Reading a nanobody interface on MtfA

The surface this nanobody covers is made mostly of helices, with a few loop residues alongside, and it mixes charged side chains with aromatic and small nonpolar ones. It belongs to the DgsA anti-repressor MtfA from Cytophagales. Every structure and every verdict on binding here is predicted by computer, and none has been measured.

The target sequence is: MSTLILLGVLILAFALRKNRNFQEYLILKGWRPTLNPAEKELLQKYFEYYRQLSKRDQRLFRYKVHRFRRMTTFIPRQMDEVTDEMQVLISASAVQLTFGFQDVLLDHFENIVVYPDQFFSHAGQRYHKGEVNPAAKAIVLSWKHFVHGYAEQEGVNLGLHEMAHALQLENIIFNDEFGFMEAADLDEWQALASKEMKRMRAGNATFFRAYGATSHTEFFAVAVENFFERPKQFQDHSRSLYSCMSRLLKQDPLILLRSY

The starting nanobody is: QVQLVESGGGLVQPGGSLRLSCAASGFRRILPYMAWFRQAPGKEREGVSWLDDVFSKKTYVDSVKDRFTISRHNANNTVYLQMNMLKPEDTAIYYCAAANKADDVTDESEYKYWGQGTQVTVSS

Structure prediction before any mutation:
């Protein structure tokens, strides 16, 4: 075997590692580490988004949940441990948000701090259900309120809300000039969001909960909650906001999920 | 439309056993809080057993500890109450209840969804 042929194979393999179709092929063939059967059952039992994915997309989803979980340190506060169930389901919320991207995870946020209930935030000087702290590289969650958000479908989801904050910060931190979200789509989002928030503050739009009008970062998070929990109603309310968010997140729940 | 329907009640002799079932329909998601309540004739409704899937915890009123077991069917919202060593004071209408969220799991007011009840009578 020529050393040149081996070098050529290694160069090609290195180049293919960035190819989406090749990476998905490897995952689908079972070449990549993924969740074990018990962890898979947690998603099947508790995670509606996962249940509604095609079988192909379910395999891709499980791989991404496993990868996120391995890259993340889970830190208990006021509880004995962050259980395997908590880790899998919290990781699934991050993967739900980022599923449309090939290589995007919340890499800056190395730590997920889990409280059983509300916690006092020294930064905010009040009790919170969730918080994103970029200086500590941490996402902080109340487990109780995380579960409540996924047990309902009313456009309030703590997990998605905090992951949305983390995603926006990741886009800025990762690349100061250009992140993984398209600049033109971000500009369009800003303009659409400003108009919607103005209508909300004036009492002329009530689809998004009022908290979303308090800042652009909160509007994005509230919009993400509704994009996943009430996608049809979101689209009926504003086709332009829905379409723009679909481009920003590179996914469309109305096409991706079987129940739509 | 969501609905809870109890079954499995009946007449049983003291010391016997019954298994109550609560079939939940119309829910797209596992409900994290499910419970059994009972109301004896002329008495206020009281909690019997609580299933808290948020913290993987099962709780029982003292009078039924070690005799009753709450459980959930895998992959759905069906909940069971296995009642062993039944006593005349266990005679009541048994209600299934559920909630999407709760701060005090044992508080009846936290439960949004209720069944119509099933009669359990323990008599010789």
């Amino acid at each position: 075997m020529s050393t040149l042929i081996l070098l050529g194979v290694l160069i090609l393999a290195f180049a293919l590692r960035k190819n989406r179709n090749f990476q998905e092929y490897l995952i689908l063939k079972g070449w990549r580490p993924t969740l074990n059967p018990a962890e898979k059952e947690l998603l099947q039992k508790y995670f509606e988004y996962y249940r509604q994915l095609s079988k192909r997309d379910q395999r891709l989803f499980r791989y991404k949940v496993h990868r996120f979980r391995r890259m993340t340190t889970f830190i208990p506060r006021q509880m004995d441990e962050v259980t395997d169930e908590m880790q899998v389901l919290i990781s699934a919320s991050a993967v739900q948000l980022t599923f449309g991207f090939q290589d995007v995870l919340l890499d800056h946020f190395e730590n997920i701090v889990v409280y059983p209930d509300q916690f006092f935030s020294h930064a905010g000087q009040r009790y919170h259900k969730g918080e994103v702290n970029p200086a500590a590289k941490a996402i902080v969650l109340s487990w109780k309120h995380f579960v409540h958000g996924y047990a309902e479908q009313e456009g309030v989801n703590l997990g998605l809300h905090e992951m949305a904050h983390a995603l926006q910060l990741e886009n800025i931190i990762f690349n100061d000039e250009f992140g993984f979200m398209e600049a033109a789509d971000l500009d369009e989002w800003q303009a659409l969001a400003s108009k919607e928030m103005k209508r909300m503050r004036a009492g002329n739009a009530t689809f998004f909960r009022a908290y979303g009008a308090t800042s652009h970062t909160e509007f994005f998070a509230v919009a993400v909650e509704n994009f996943f929990e009430r996608p049809k109603q979101f689209q009926d309310h504003s086709r332009s906001l829905y379409s723009c968010m679909s481009r920003l997140l590179k996914q469309d729940p109305l096409i991706l999920l079987r129940s739509y | 439309q969501v609905q809870l329907v109890e079954s499995g009640g009946g007449l049983v002799q003291p010391g016997g056993s019954l298994r109550l079932s609560c079939a939940a329909s119309g829910f797209r998601r596992i409900l994290p809080y499910m419970a059994w309540f009972r109301q004896a004739p002329g008495k206020e409704r009281e909690g019997v057993s609580w299933l808290d899937d948020v913290f993987s915890k099962k709780t029982y009123v003292d009078s039924v500890k070690d005799r009753f077991t709450i459980s959930r069917h895998n992959a759905n919202n069906t909940v069971y109450l296995q009642m062993n060593m039944l006593k005349p004071e266990d005679t009541a209408i048994y209600y299934c209840a559920a909630a999407n969220k709760a701060d005090d799991v044992t508080d009846e007011s936290e439960y949004k969804y209720w069944g119509q009840g099933t009669q359990v009578t323990v008599s010789s």

Residues are numbered sequentially along each chain, without an antibody numbering scheme. Every substitution is in the binder, and each variant is built on the running best and compared with it, beginning with the starting design.

The first variant combines R28->E in CDR1 with N100->L in CDR3. R28 forms a salt bridge with the target's E48, a hydrogen bond to Q153 and a backbone hydrogen bond to R51, while N100 bonds to the backbone of A151 and rests against E152. The pair is strongly disfavored by the calculation, and no reliable pose emerges. A glutamate facing E48 would plausibly be repelled, but the leucine may share the blame.

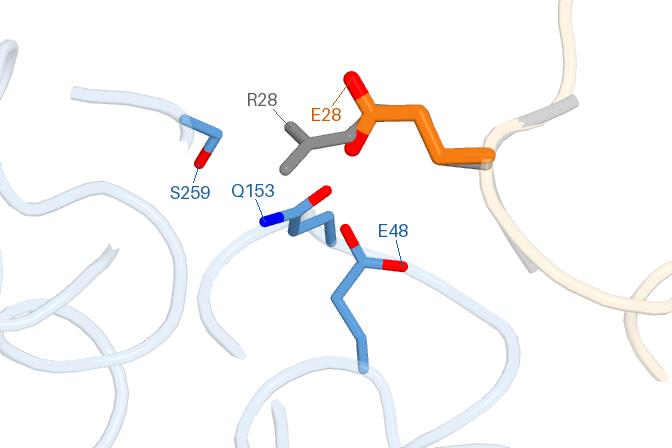
R28->E overlaid on the earlier pose near E48, Q153 and S259, with the old side chain gray, the new one orange and target residues blue. These views use one predicted model apiece and draw its polar contacts as dashes; the text counts only contacts that most of the models share.

K101->R changes a CDR3 lysine that lies against the target's H148 and E152. The calculation is indifferent, and the lysine stays. Arginine touches the same residues, suggesting that either long, positive side chain suits this spot beside a glutamate.

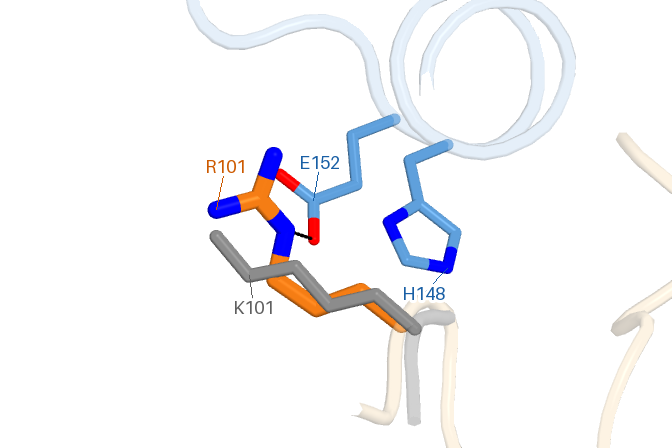
K101->R beside target residues H148 and E152.

N100->A shortens the asparagine that bonds to the backbone of the target's A151 and touches E152. This variant is favored and becomes the running best. Alanine gives up the hydrogen bond and sits against both residues, while over in CDR1 the binder's R29 gains salt bridges to E48 and E229 and a contact with Y150. A smaller side chain may let the loops settle into a better position.

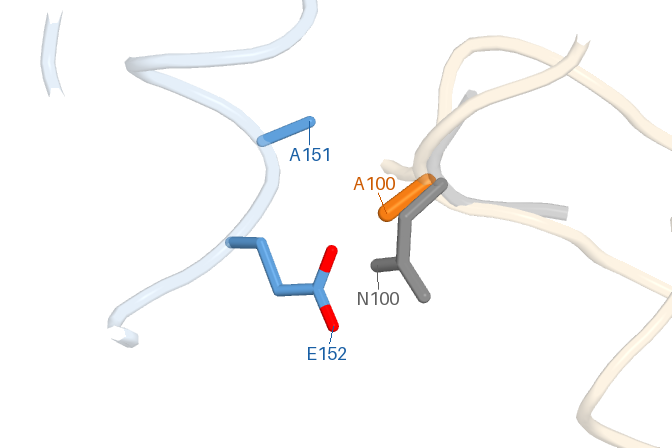
N100->A beside target residues A151 and E152.

Next come I30->F in CDR1 and D53->E in CDR2. In the running best, I30 leans on the target's K45 and Y46, and D53 has no consistent partner. The calculation favors the pair, so both are carried forward. F30 keeps the same neighbors, and E53 only grazes Y46. An aromatic ring could cover the tyrosine and the lysine's hydrocarbon stem more fully, although the gain cannot be assigned to either substitution alone.

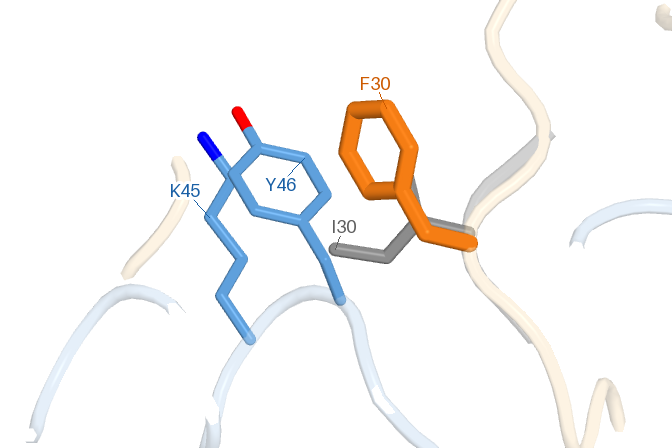
I30->F beside target residues K45 and Y46.

R28->I is paired with D103->A in CDR3. At this stage R28 makes a backbone hydrogen bond to the target's R51, and D103 forms a salt bridge with K144. The variant is heavily disfavored, with no dependable pose. Alanine cannot pair with K144 and isoleucine offers no charge to the region around E48, so either change, or both, could be responsible.

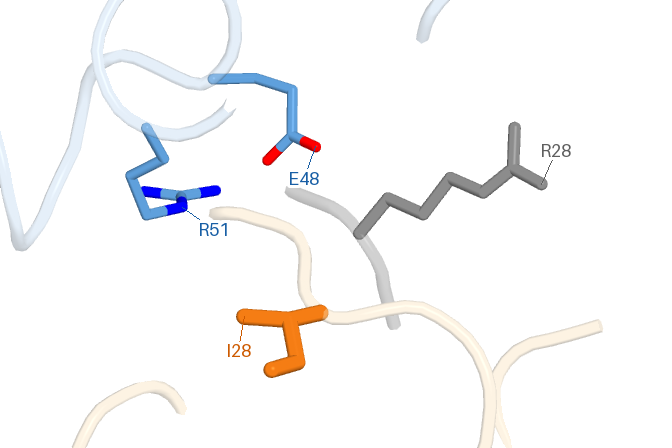
R28->I near target residues E48 and R51.

L31->Y and P32->F put aromatic rings side by side in CDR1. L31 has no regular target contact, whereas P32 rests on V147 and A151. The calculation disfavors this variant. Y31 reaches the target's Y46, L89, W143 and V147 and hydrogen bonds to E85, but F32 comes away from the surface, and the binder's R29 loses its salt bridge to E48 and its bond to the Y150 backbone. The loop seems to rearrange at a cost that the new contacts do not repay.

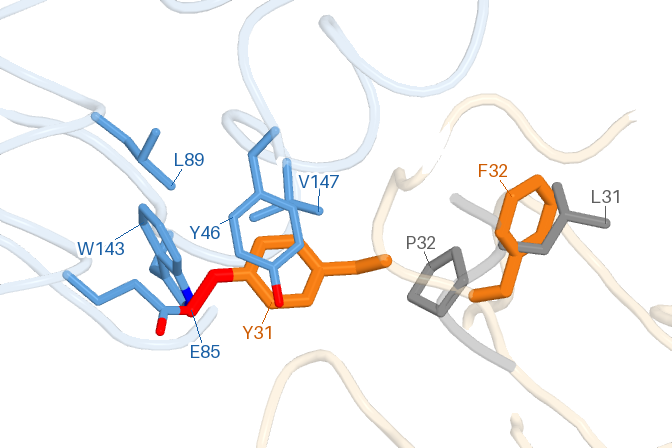
L31->Y and P32->F, with the old binder overlaid on the new pose, near target residues Y46, E85, L89, W143 and V147.

Another CDR1 variant joins F30->T to Y33->R. F30 lies against the target's K45 and Y46, and Y33 both presses on H148 and hydrogen bonds to it. This combination is sharply disfavored and yields no trustworthy pose. Both aromatic rings are gone, and the arginine would bring positive charge near the target's K144, but these possible causes cannot be separated.

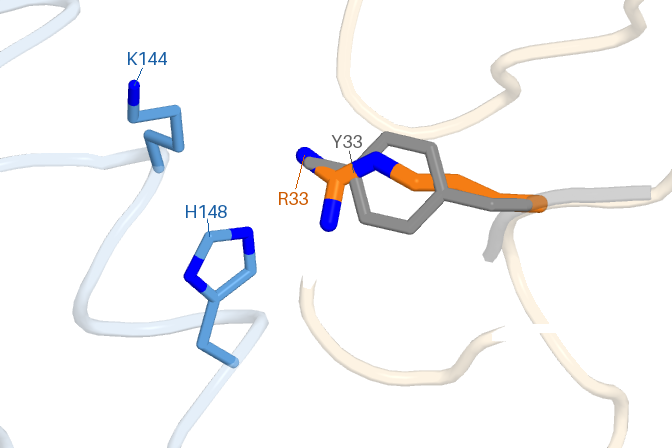
Y33->R overlaid on the earlier pose near target residues K144 and H148.

R29->Q replaces a CDR1 arginine that forms salt bridges with the target's E48 and E229, bonds to the backbones of Y150 and E152, and touches A151 and Q153. It is disfavored by a wide margin. Glutamine keeps only the contacts with A151 and Q153. Shorter and uncharged, it apparently cannot stand in for a guanidinium group that ties acidic side chains and backbone together.

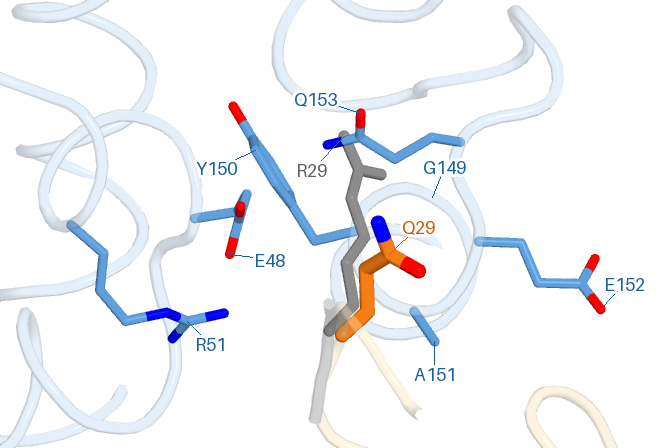
R29->Q among target residues including E48, Y150, A151, E152 and Q153.

F27->Y adds a hydroxyl to a CDR1 ring that has no stable contact with the target. The calculation favors it, and Y27 joins the running best. The tyrosine hydrogen bonds to the backbone of the target's A151. The likely benefit is a new polar attachment at almost no change in shape.

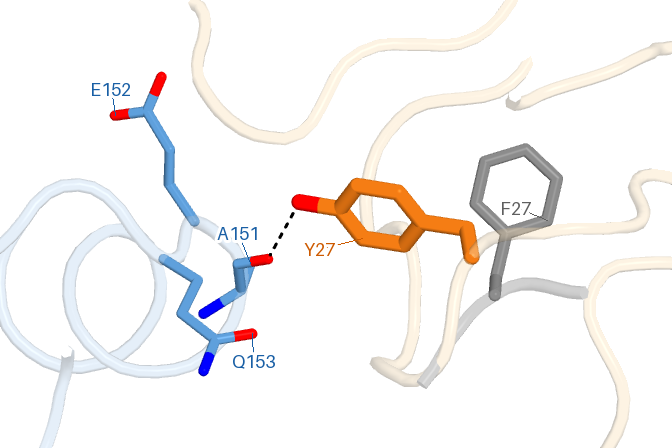
F27->Y near target residues A151, E152 and Q153.

P32->I exchanges the proline that sits on the target's V147 and A151 for a branched nonpolar residue. The result is strongly disfavored. Isoleucine touches only V147, and although some contacts appear elsewhere, the binder's R29 loses its salt bridge to E48 and F55 leaves K144. The phenylalanine variant lost that same bridge, which suggests that the compact, rigid proline holds CDR1 in shape.

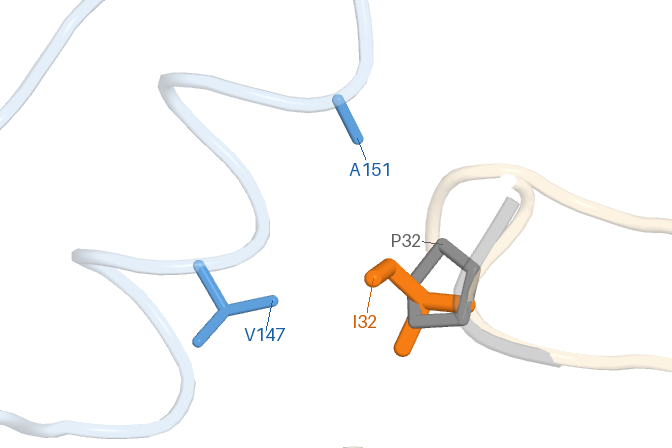
P32->I beside target residues V147 and A151.

In CDR2, F55->W enlarges a ring that lies against the target's P116 and K144. The calculation rates it about level with the running best, so phenylalanine remains. Tryptophan keeps P116 and trades K144 for M86 and W143. This patch appears to have room for a larger ring without rewarding it.

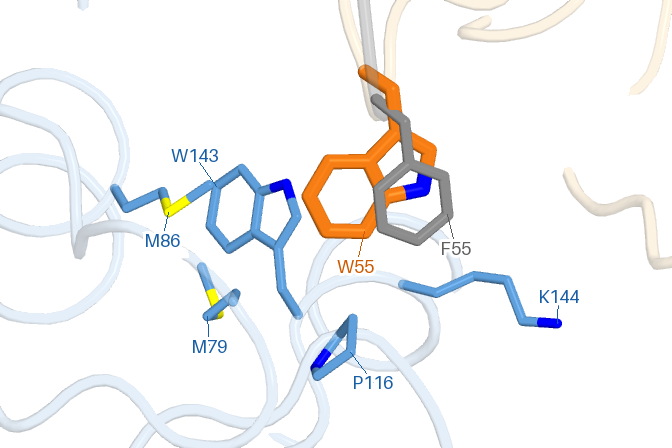
F55->W among target residues M79, M86, P116, W143 and K144.

D103->F replaces the CDR3 aspartate paired with the target's K144. This substitution is disfavored. The ring settles against H148, the salt bridge disappears, and the binder's F30 loses touch with K45. Nonpolar contact seems a poor exchange for the charge pair, a reading that also fits the earlier variant containing D103->A.

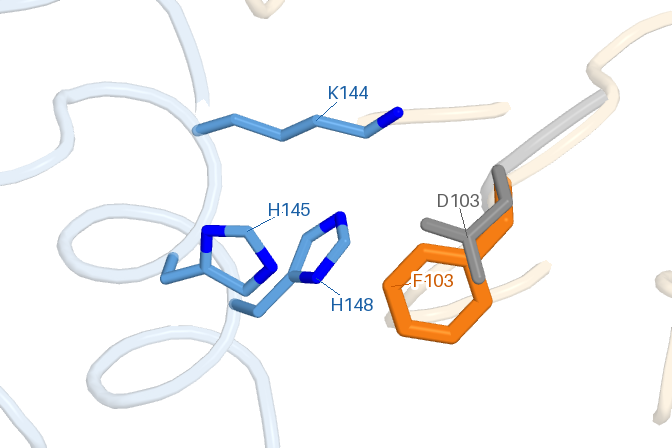
D103->F near target residues K144, H145 and H148.

F30->S puts a small polar residue where the ring meets the target's K45 and Y46. The calculation disfavors it severely. Serine reaches only Y46, and the binder's neighboring R29 loses its salt bridges to E48 and E229. Nonpolar bulk here probably braces the arginine, which would account for isoleucine and phenylalanine both serving, and may help explain the variant containing threonine.

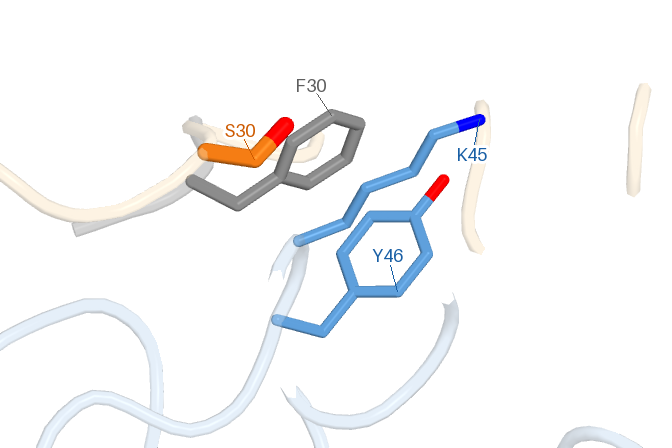
F30->S beside target residues K45 and Y46.

A102->R lengthens a CDR3 residue that only brushes the target's K144 and H148. It is disfavored by the calculation. Arginine remains just as marginal, and the binder's R28 even gains a hydrogen bond to S259, so the contacts do not explain the result. Extra positive charge near K144 is one possibility.

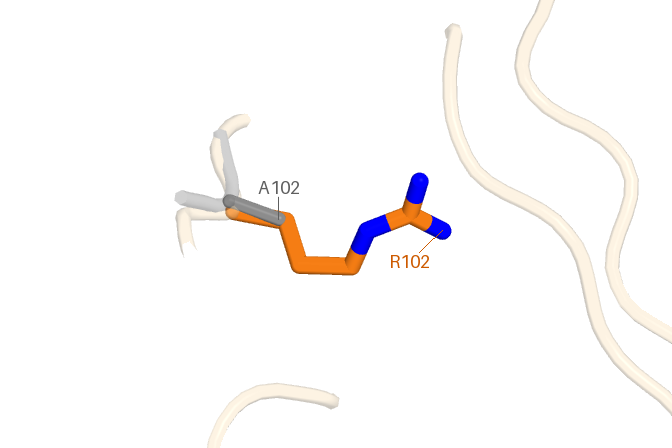
A102->R, with no target residue close enough to be drawn.

Y27->H changes the CDR1 ring that bonds to the backbone of the target's A151. The calculation disfavors the histidine. It makes a hydrogen bond to the same backbone, so the contacts leave the difference unexplained. Tyrosine may simply combine that bond with a better size and reach.

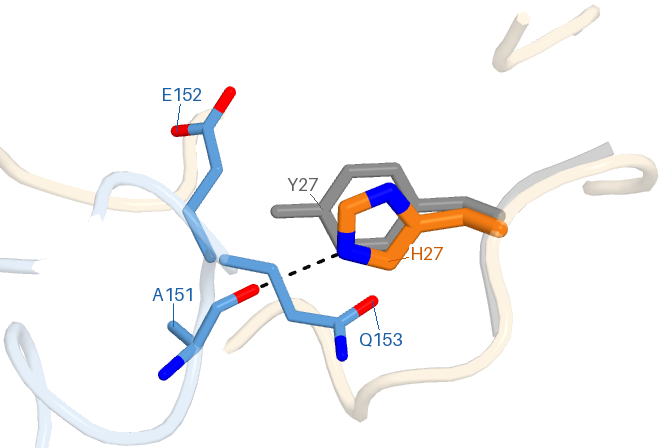
Y27->H near target residues A151, E152 and Q153.

R29->I and Y33->A are made together in CDR1. R29 pairs with the target's E48 and E229, touches A151 and bonds to the E152 backbone, while Y33 rests on H148 and bonds to it. This variant is strongly disfavored, and its pose is unresolved. Given the glutamine result, losing the arginine could be enough, so the part played by Y33 remains uncertain.

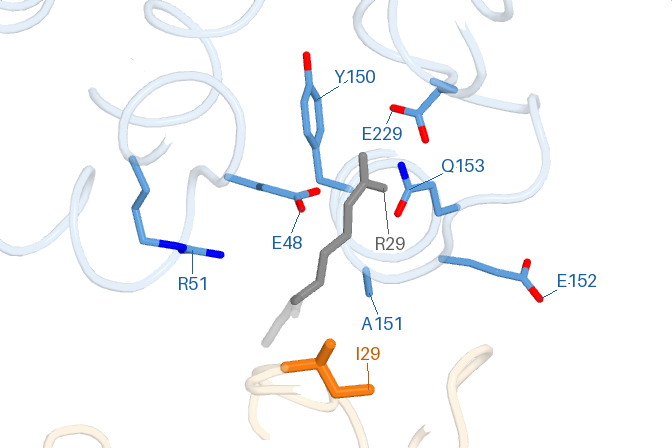
R29->I overlaid on the earlier pose near target residues including E48, A151, E152 and E229.

F55->D places an acid where the CDR2 ring meets the target's P116 and K144. The calculation disfavors the change. Despite the nearby lysine, aspartate finds no lasting partner, and the binder's V54 loses its backbone hydrogen bond to W143. Since phenylalanine and tryptophan fare alike, the patch probably calls for a broad nonpolar surface.

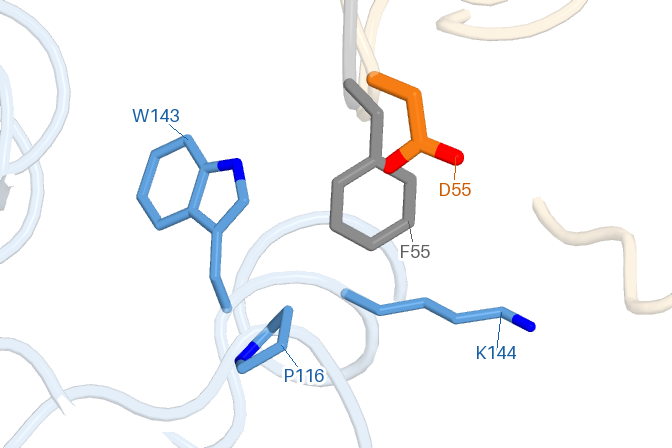
F55->D near target residues P116, W143 and K144.

The best design overall carries F27->Y, I30->F, D53->E and N100->A. It is strongly favored over the starting nanobody, and its interface is predicted with confidence.

Its sequence is: QVQLVESGGGLVQPGGSLRLSCAASGYRRFLPYMAWFRQAPGKEREGVSWLDEVFSKKTYVDSVKDRFTISRHNANNTVYLQMNMLKPEDTAIYYCAAAAKADDVTDESEYKYWGQGTQVTVSS

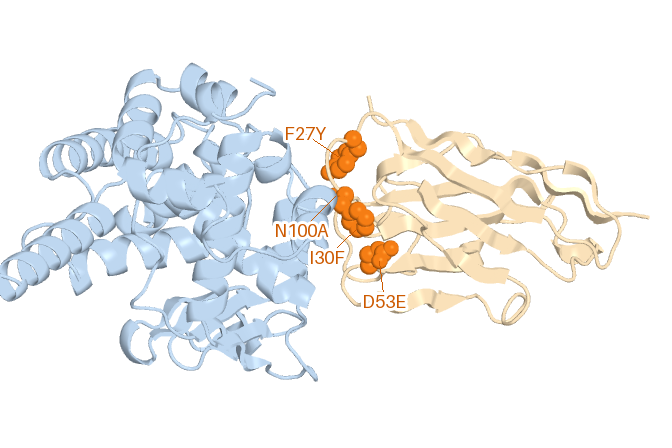
The final complex, with the target pale blue, the binder pale orange and the side chains that differ from the start as orange spheres.

For this target, the predictions favor an interface centered on CDR1. They favor arginine at binder position 29, between the target's E48 and E229, flanked by a bulky nonpolar residue at 30 against K45 and Y46 and by proline at 32 over V147 and A151. Tyrosine is preferred at 27, where it reaches the A151 backbone. R28 near E48 and Y33 on H148 look worth keeping, although neither is changed on its own.

In the other loops, the predictions favor an aromatic ring at 55 against P116, beside V54 and its backbone bond to W143. They also favor a small residue at 100, lysine or arginine at 101 near E152, and aspartate at 103 opposite K144. They argue against removing the charge at 29 or 103, putting a small polar residue at 30 or an acid at 55, replacing the proline with something bulkier, and adding arginine at 102. New contacts bring little predicted benefit when they come with the loss of the salt bridges around R29.